# Interface mutations in a minibinder against a DUF4369 domain-containing protein

The starting design was an 86-residue minibinder that laid two strands and several loops across a largely β-stranded face of its target, a DUF4369 domain-containing protein from Bacteroidota. All structures and outcomes described here are predictions from a structural model, plausible but unverified by experiment.

Target sequence: MEQLTGKLVAISPALANDPIFKQGQIGIIAMADLKSGTANVVFSSGELGRYSSDALLVLKDKRDLYQDIMTGVREMDGDTFRQLLDINMKQEHADYLHQSAAMKIALSNPEVLKHSTVSLEEHLSIDLGKDINHDKVFER

Starting binder sequence: GPEAIKDYVLRARIPDGDKVQDLEVRFTIDESKYDFSDASAYTDPLKITVPREKGPDVTIVVYVTEDGPRVYTNDLSVEYELTRVN

Co-folded model of the target and the binder:
């Protein structure tokens, strides 16, 4: 099981309501509650927010991102393509400096964000689906 | 400035079945390298992973915020104390 405490996340820019107004901002998971599908996220301000896992974004697996880039390259503008490659190259480094820089690029452009991130809910469902679903088919 | 460099001791007691692992980590935070006016600028926590004989690894994270360092764990049974020593 992946350890979620300390994981870098962004609050979805599309989140309709957030009492502390952190849409589009980066934080880290302080603690996740898998039973309720929520996580507490701490920000550099010291504020702590509680979010449903579908409101949190994580960077895609670097191999999945590379495949998405190559599948969609003919339909991307050049800036989007270069930014996605920049994210993918930064993902070769596990440290938080590179990971946060990658997320900052993702948050700067909605098209880049769409291609480079998934919700934490989806991220967790992929891991559980591989362990549990021997006979099911997942879309995506 | 020179007041931006702060030294800390983190002490934690981590349950491991019938045993307890004691952890003491000393570290320094140079607050001058943090820019809290940029909401996305700094997300580089100190992360400590403690393997256990009887259970999942414990992760302890020290995250520097505008109000100082905060400590988080993936296991609520962990007892900890963060002390500034200067």
């Amino acid at each position: 099981m992946e350890q979620l405490t300390g994981k870098l996340v962004a609050i979805s820019p599309a989140l309709a309501n957030d009492p502390i107004f952190k849409q589009g901002q980066i934080g880290i998971i302080a603690m996740a509650d898998l039973k309720s599908g929520t996580a507490n996220v701490v920000f550099s301000s010291g504020e702590l927010g509680r979010y449903s896992s579908d409101a949190l974004l994580v960077l895609k697996d670097k191999r999945d991102l590379y495949q998405d880039i190559m599948t969609g390259v003919r339909e991307m503008d050049g800036d989007t393509f270069r930014q996605l490659l920049d994210i993918n190259m930064k993902q070769e480094h596990a440290d938080y400096l590179h990971q946060s820089a990658a997320m900052k690029i993702a948050l700067s452009n909605p098209e880049v964000l769409k291609h480079s991130t998934v919700s934490l809910e989806e991220h967790l469902s992929i891991d559980l689906g591989k362990d549990i679903n021997h006979d099911k088919v997942f879309e995506r | 400035g020179p007041e931006a460099i702060k030294d800390y001791v983190l002490r934690a007691r981590i349950p491991d079945g019938d045993k307890v692992q004691d952890l003491e980590v000393r570290f320094t935070i140079d607050e001058s390298k943090y820019d809290f006016s940029d909401a996305s600028a700094y997300t580089d926590p100190l992360k400590i992973t403690v393997p256990r004989e009887k259970g999942p690894d414990v992760t302890i994270v020290v995250y520097v915020t505008e109000d100082g360092p905060r400590v988080y764990t993936n296991d609520l049974s962990v007892e900890y104390e963060l002390t500034r020593v200067n």

On the binder's fourth strand, Val61 rested against target Thr5, and Tyr63 against target Ile28 and Val42. Tyr72, on the fifth strand, covered target Ala30 and Val42. In the connecting loop, Thr65 met target Gly46 and Glu66 met target Ser44 and Ser45. From an earlier binder loop, Phe36 reached target Ser44, Ser40 reached target Lys104, and Asp44 and Pro45 lay against target Tyr96. Binder Asn74 hydrogen-bonded to target Gln3, and binder Leu76 touched target Met31.

Each candidate was compared with its parent, the best design up to that point.

## 1. Candidate Y72E

The model estimated that Y72E diminished binding. The parent's tyrosine had covered target Ala30 and Val42, whereas the mutant could not be placed reliably. A charged carboxylate was probably a poor substitute for an aromatic ring on this nonpolar patch.

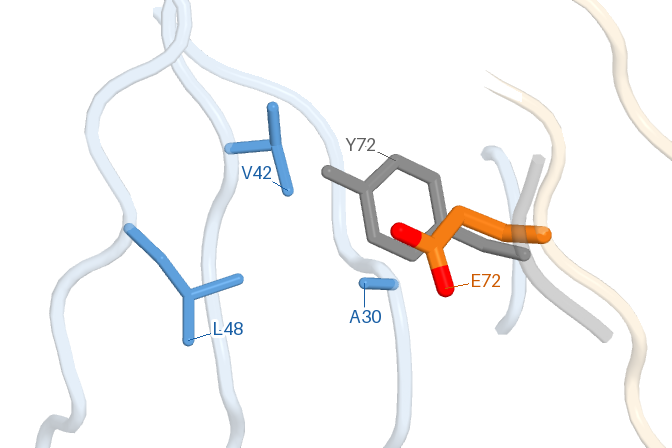
Y72E beside target Ala30, Val42 and Leu48, with the old side chain in gray, the new one in orange and target residues in blue. Only one of the repeated predictions is pictured each time, with dashes for its possible hydrogen bonds; the text goes by what most predictions agree on, which may be fewer bonds.

## 2. Candidate A39S/T65Y

Relative to the parent, A39S/T65Y was predicted to bind more weakly. Binder Ala39 had only grazed target Ile26 and Ser44, while Thr65 sat against target Gly46. The mutant's placement was uncertain. Tyrosine may have been too bulky so near the target backbone, although the mutations were not tested separately.

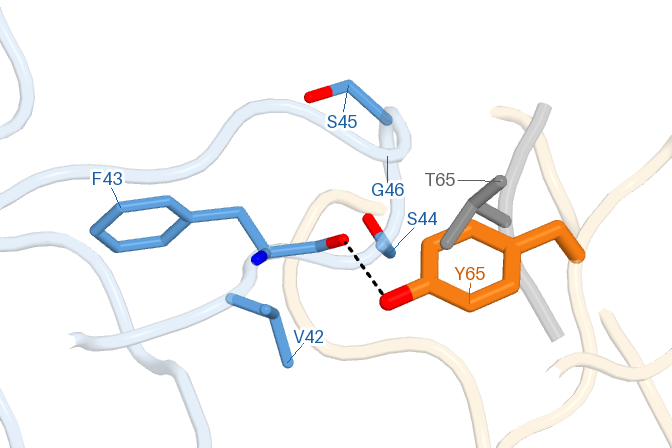
T65Y beside the target segment from Val42 to Gly46.

## 3. Candidate A41E/E66K

For A41E/E66K, the computed verdict on binding was neutral. Binder position 41 made no lasting contact as either residue. Lys66 kept glutamate's backbone-to-backbone hydrogen bond with target Ser44 and its contact with Ser45, and binder Tyr42 gained contact with target Tyr96. Reliance on the backbone plausibly explained the tolerated charge reversal. Neither mutation was kept.

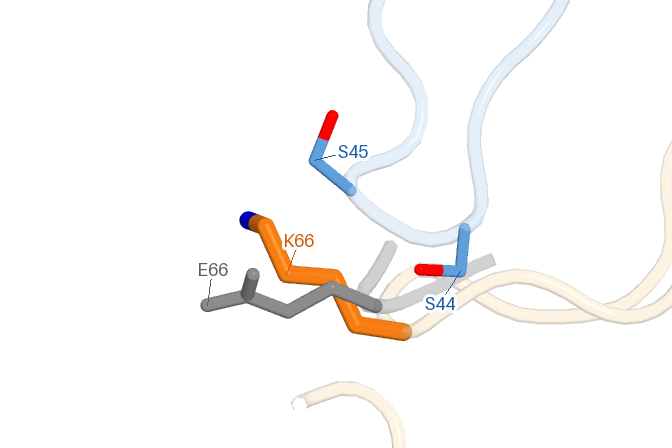
E66K beside target Ser44 and Ser45.

## 4. Candidate V61S

With V61S, the binder was expected to bind less tightly. Valine had rested against target Thr5, and serine gave no dependable arrangement of the complex. The smaller, polar residue probably gave up both nonpolar contact and valine's preference for strands.

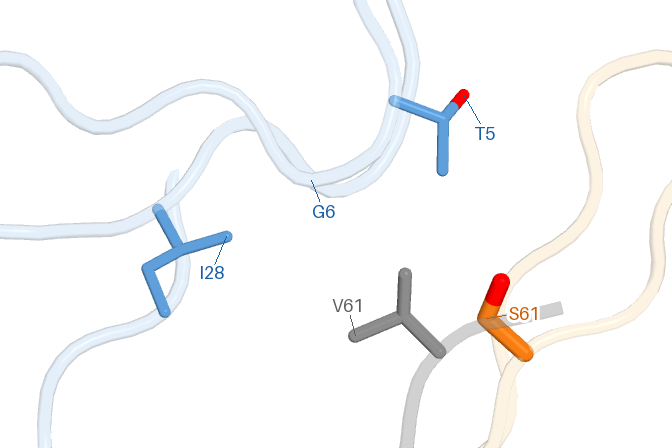
V61S beside target Thr5, Gly6 and Ile28.

## 5. Candidate T59L

Modelled with the target, T59L seemed no different as a binder. On the fourth strand, Thr59 had brushed target Gln3 and Thr5. Leucine made fuller contact with Thr5, and binder Lys47 gained a hydrogen bond and packing with target Tyr96. These additions brought no evident advantage, and the parent was retained.

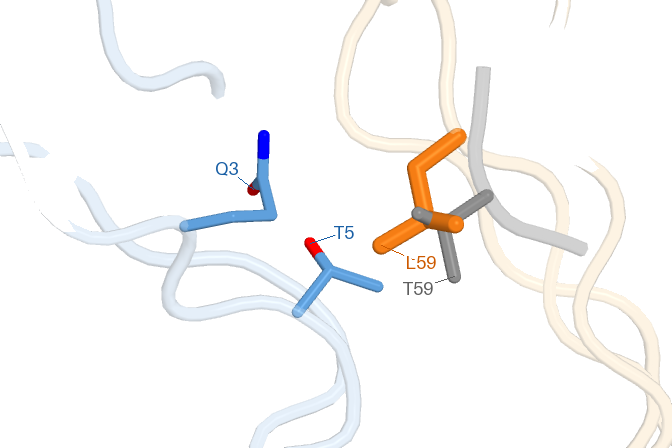
T59L beside target Gln3 and Thr5.

## 6. Candidate D44N

The model estimated that D44N left binding essentially unchanged. Aspartate had lain against target Tyr96, whereas asparagine made no persistent contact. Neither that contact nor the charge appeared essential in this parent, which was retained.

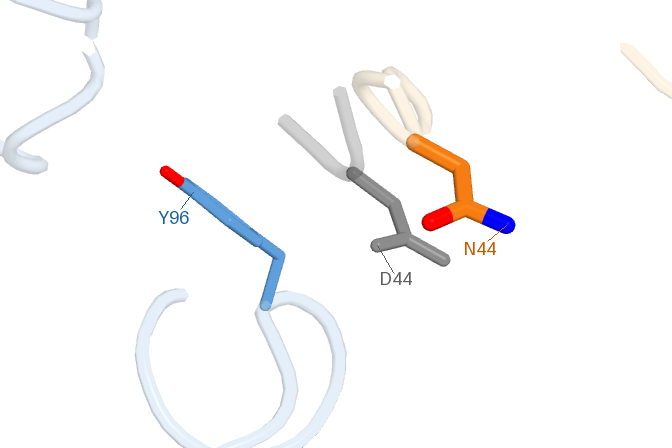
D44N beside target Tyr96.

## 7. Candidate V61K

Compared with the parent, V61K was predicted to bind more weakly. Where valine had met target Thr5, lysine left the complex poorly defined. Together with V61S, this suggested that the site preferred a compact, nonpolar side chain to a polar one, whether short or long.

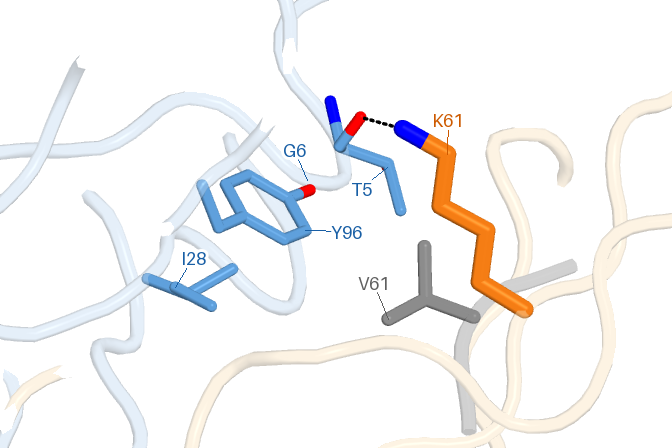
V61K beside target Thr5, Gly6, Ile28 and Tyr96.

## 8. Candidate T43E/D67K

For T43E/D67K, the computed verdict on binding was strongly favorable. Before and after mutation, binder position 43 only skimmed target Tyr96, and position 67 only skimmed target Ser45. These loop contacts did not explain the gain. Redistributed charge may have contributed, but neither mutation could be credited alone. This candidate became the parent.

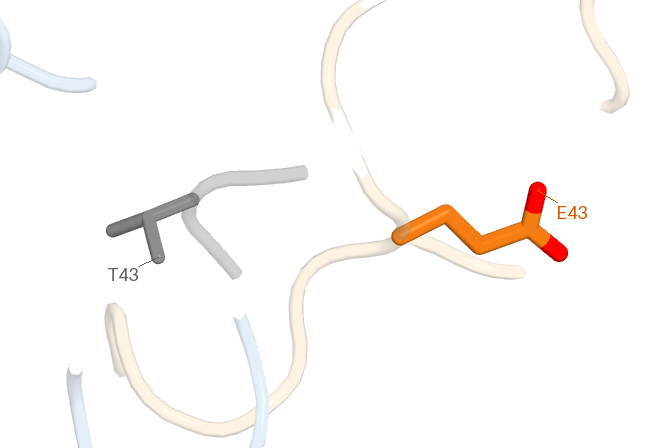
T43E, with the old binder laid onto the new pose and no target residue near enough to draw.

## 9. Candidate D38K/Y42H

With D38K/Y42H, the binder was expected to bind far less tightly. In the parent, Asp38 formed a salt bridge with target Lys104, while Tyr42 hydrogen-bonded to target Ser44 and lay against both it and Tyr96. The mutant could not be positioned with confidence. Lys38 would set like charges together, and histidine lacks tyrosine's reach, so either mutation or both may have been responsible.

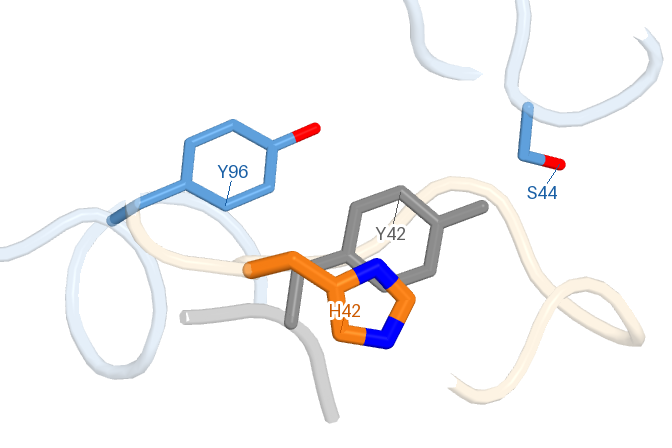
Y42H beside target Ser44 and Tyr96, with the variant laid onto the parent's pose.

## 10. Candidate K47R/L76V

In the modelled complex, K47R/L76V appeared to bind about as well as the parent. Lys47, on the binder's third strand, had scarcely reached target Thr5. Arginine hydrogen-bonded to the backbone of target Thr5 and Gly6 and rested against Gly6. Binder Val76 preserved leucine's contact with target Met31. The extra hydrogen bonds brought no net benefit to the pair, which was not kept.

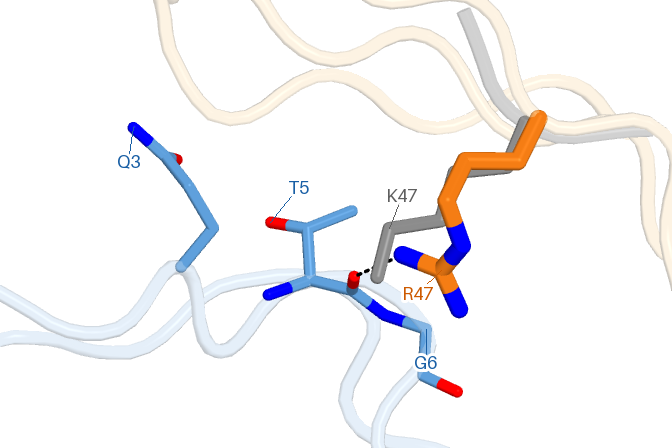
K47R beside target Gln3, Thr5 and Gly6.

## 11. Candidate Y42E

The model estimated that Y42E reduced binding. Tyrosine's hydrogen bond to target Ser44 and its packing with Ser44 and Tyr96 were lost. The binder sat differently, with glutamate making only glancing contact with target His93 and Asp95. This single mutation suggested that the tyrosine helped to hold the binder's orientation.

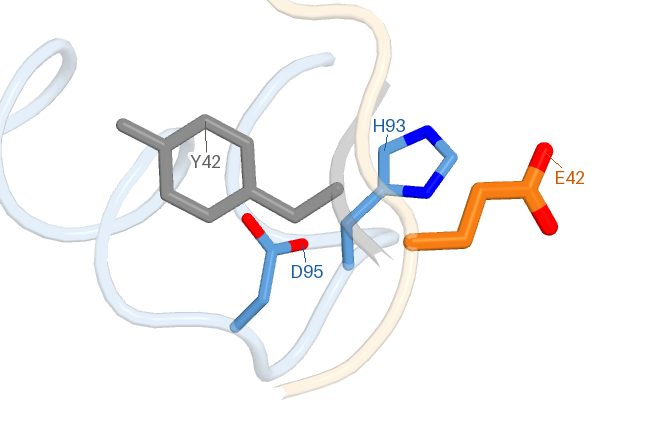
Y42E beside target His93 and Asp95, with the old binder laid onto the new pose.

## 12. Candidate T59S

Against the parent, T59S was predicted to bind much more weakly. Threonine had only brushed target Gln3 and Thr5, and serine formed a hydrogen bond to Gln3, so the contacts did not account for the loss. Since leucine had been tolerated in the earlier parent, some nonpolar bulk may have been needed to support this strand.

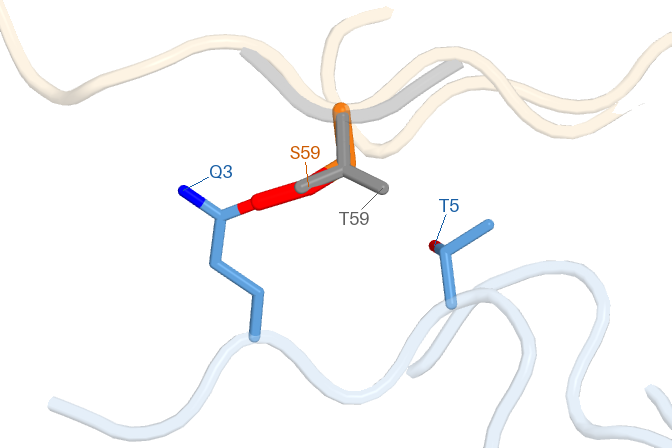
T59S beside target Gln3 and Thr5.

## 13. Candidate T65H

For T65H, the computed verdict on binding was strongly unfavorable. Threonine had fitted against target Gly46, and histidine yielded no trustworthy placement. Glycine has no side chain, so its partner lies close to the backbone. A ring probably crowded that approach, in keeping with the earlier candidate containing T65Y.

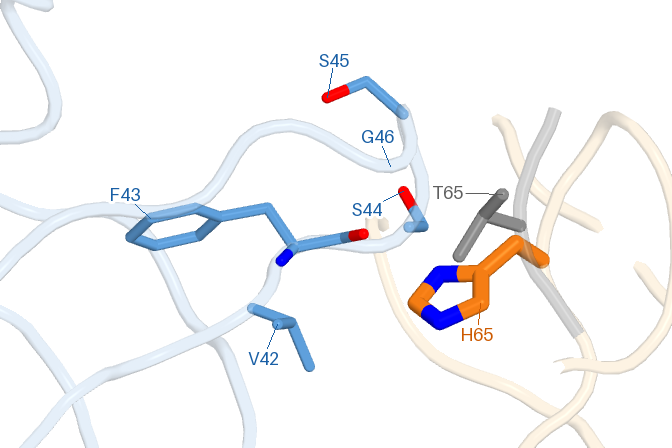
T65H beside the target segment from Val42 to Gly46.

## 14. Candidate Y63V

With Y63V, the binder was expected to bind far more tightly. Valine kept tyrosine's contacts with target Ile28 and Val42. Elsewhere, binder Tyr42 gained a hydrogen bond to the backbone of target Ile26, and binder Ser40 bonded through its backbone to target Ser100 and came against Lys104. Binder Phe36 lost a backbone hydrogen bond to target Ser44. The smaller, strand-favoring valine may have covered the hydrophobic patch while leaving room for the Tyr42 loop to settle. Y63V was carried forward.

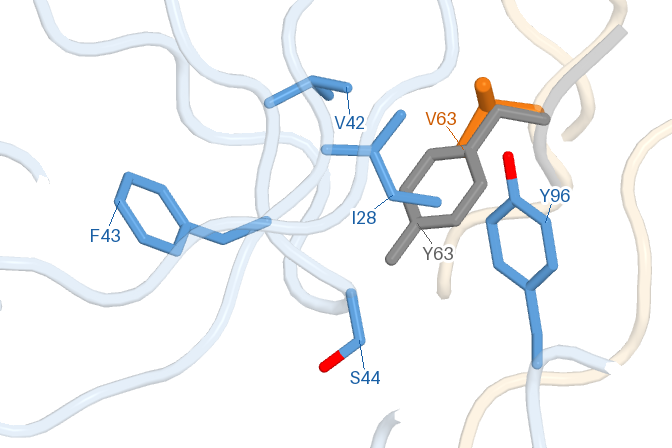
Y63V beside target Ile28, Val42, Phe43, Ser44 and Tyr96.

## 15. Candidate Y42W/D44Y

Modelled with the target, Y42W/D44Y seemed a weaker binder. The parent's Tyr42 had nestled among target Leu8, Ile26, Ile28 and Tyr96, with hydrogen bonds to the backbone of Ile26 and Leu97. Tryptophan lacked those bonds and lay across target Gly27, Ile28, Val42, Phe43 and Ser44. Binder Asp44 had contacted target Asp95 and Tyr96 and bonded to the latter's backbone, whereas Tyr44 touched target Ile28 and Tyr96 without that bond. The larger rings may have traded well-placed polar contacts for bulk, though their separate effects were unresolved.

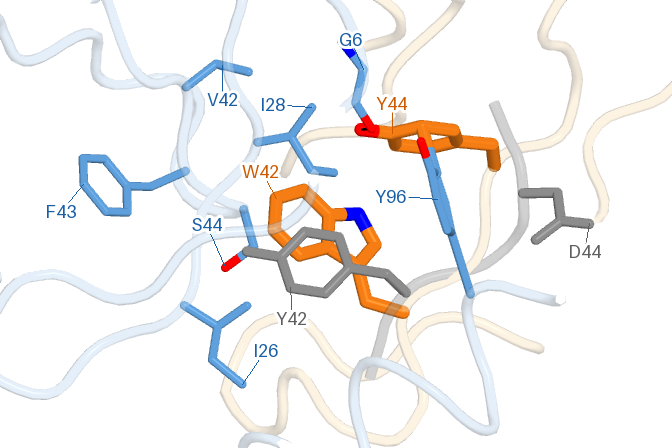
Y42W/D44Y among target residues including Ile26, Ile28, Val42, Ser44 and Tyr96.

## 16. Candidate T73F

The model estimated that T73F boosted binding. On the fifth strand, both residues made only marginal contact with target Thr5, Ala30 and Met31. The backbone of binder Tyr42 gained a hydrogen bond to target Ser100, and binder Lys47 gained one to target Tyr96, while binder Thr59 lost its packing with target Thr5. The benefit was possibly indirect, through a shift in how the binder sat. T73F was kept.

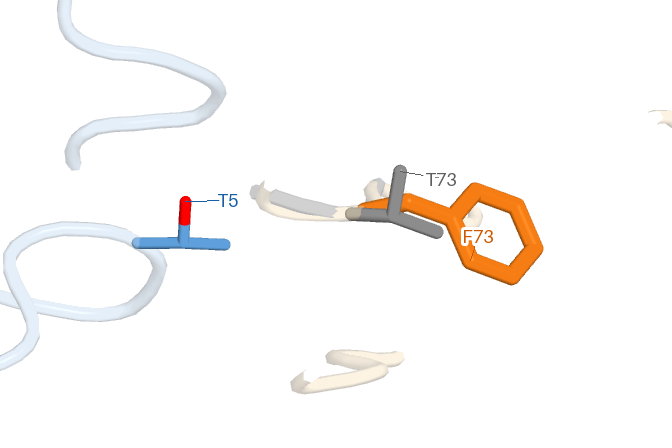
T73F beside target Thr5.

## The final design and the target's preferences

The best design carried T43E/Y63V/D67K/T73F and was predicted to bind far better than the starting design.

Final binder sequence: GPEAIKDYVLRARIPDGDKVQDLEVRFTIDESKYDFSDASAYEDPLKITVPREKGPDVTIVVVVTEKGPRVYFNDLSVEYELTRVN

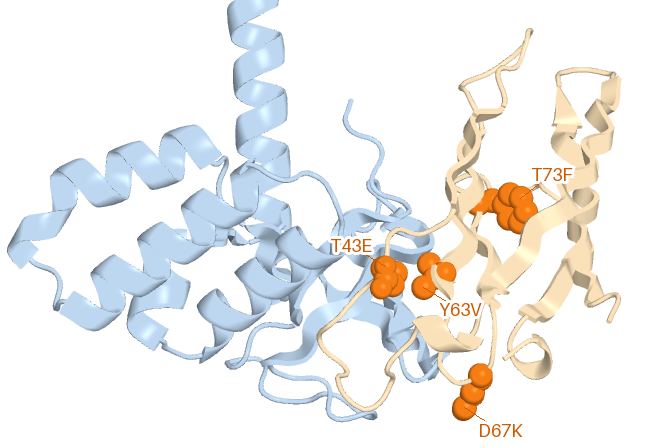
The final complex, with the target in pale blue, the binder in pale orange and side chains that differ from the start as orange spheres.

The predictions favored nonpolar cover for the target's strands: compact valines at binder positions 61 and 63, over target Thr5, Gly6, Ile28 and Val42, and an aromatic residue at 72, over target Ala30 and Val42. They also favored tyrosine at binder position 42, combining packing around target Leu8, Ile26 and Ile28 with hydrogen bonds to the target backbone. Threonine suited binder positions 59 and 65, and phenylalanine suited 73. Support for binder Asp38 opposite target Lys104, and for binder Glu43 and Lys67, came only from paired mutations.

On the binder, the predictions argued against polar residues at 61, glutamate at 42 or 72, serine at 59, and rings at 63 or 65. Overall, they favored side chains sized to their sites, and added contacts or hydrogen bonds alone were no assurance of improvement.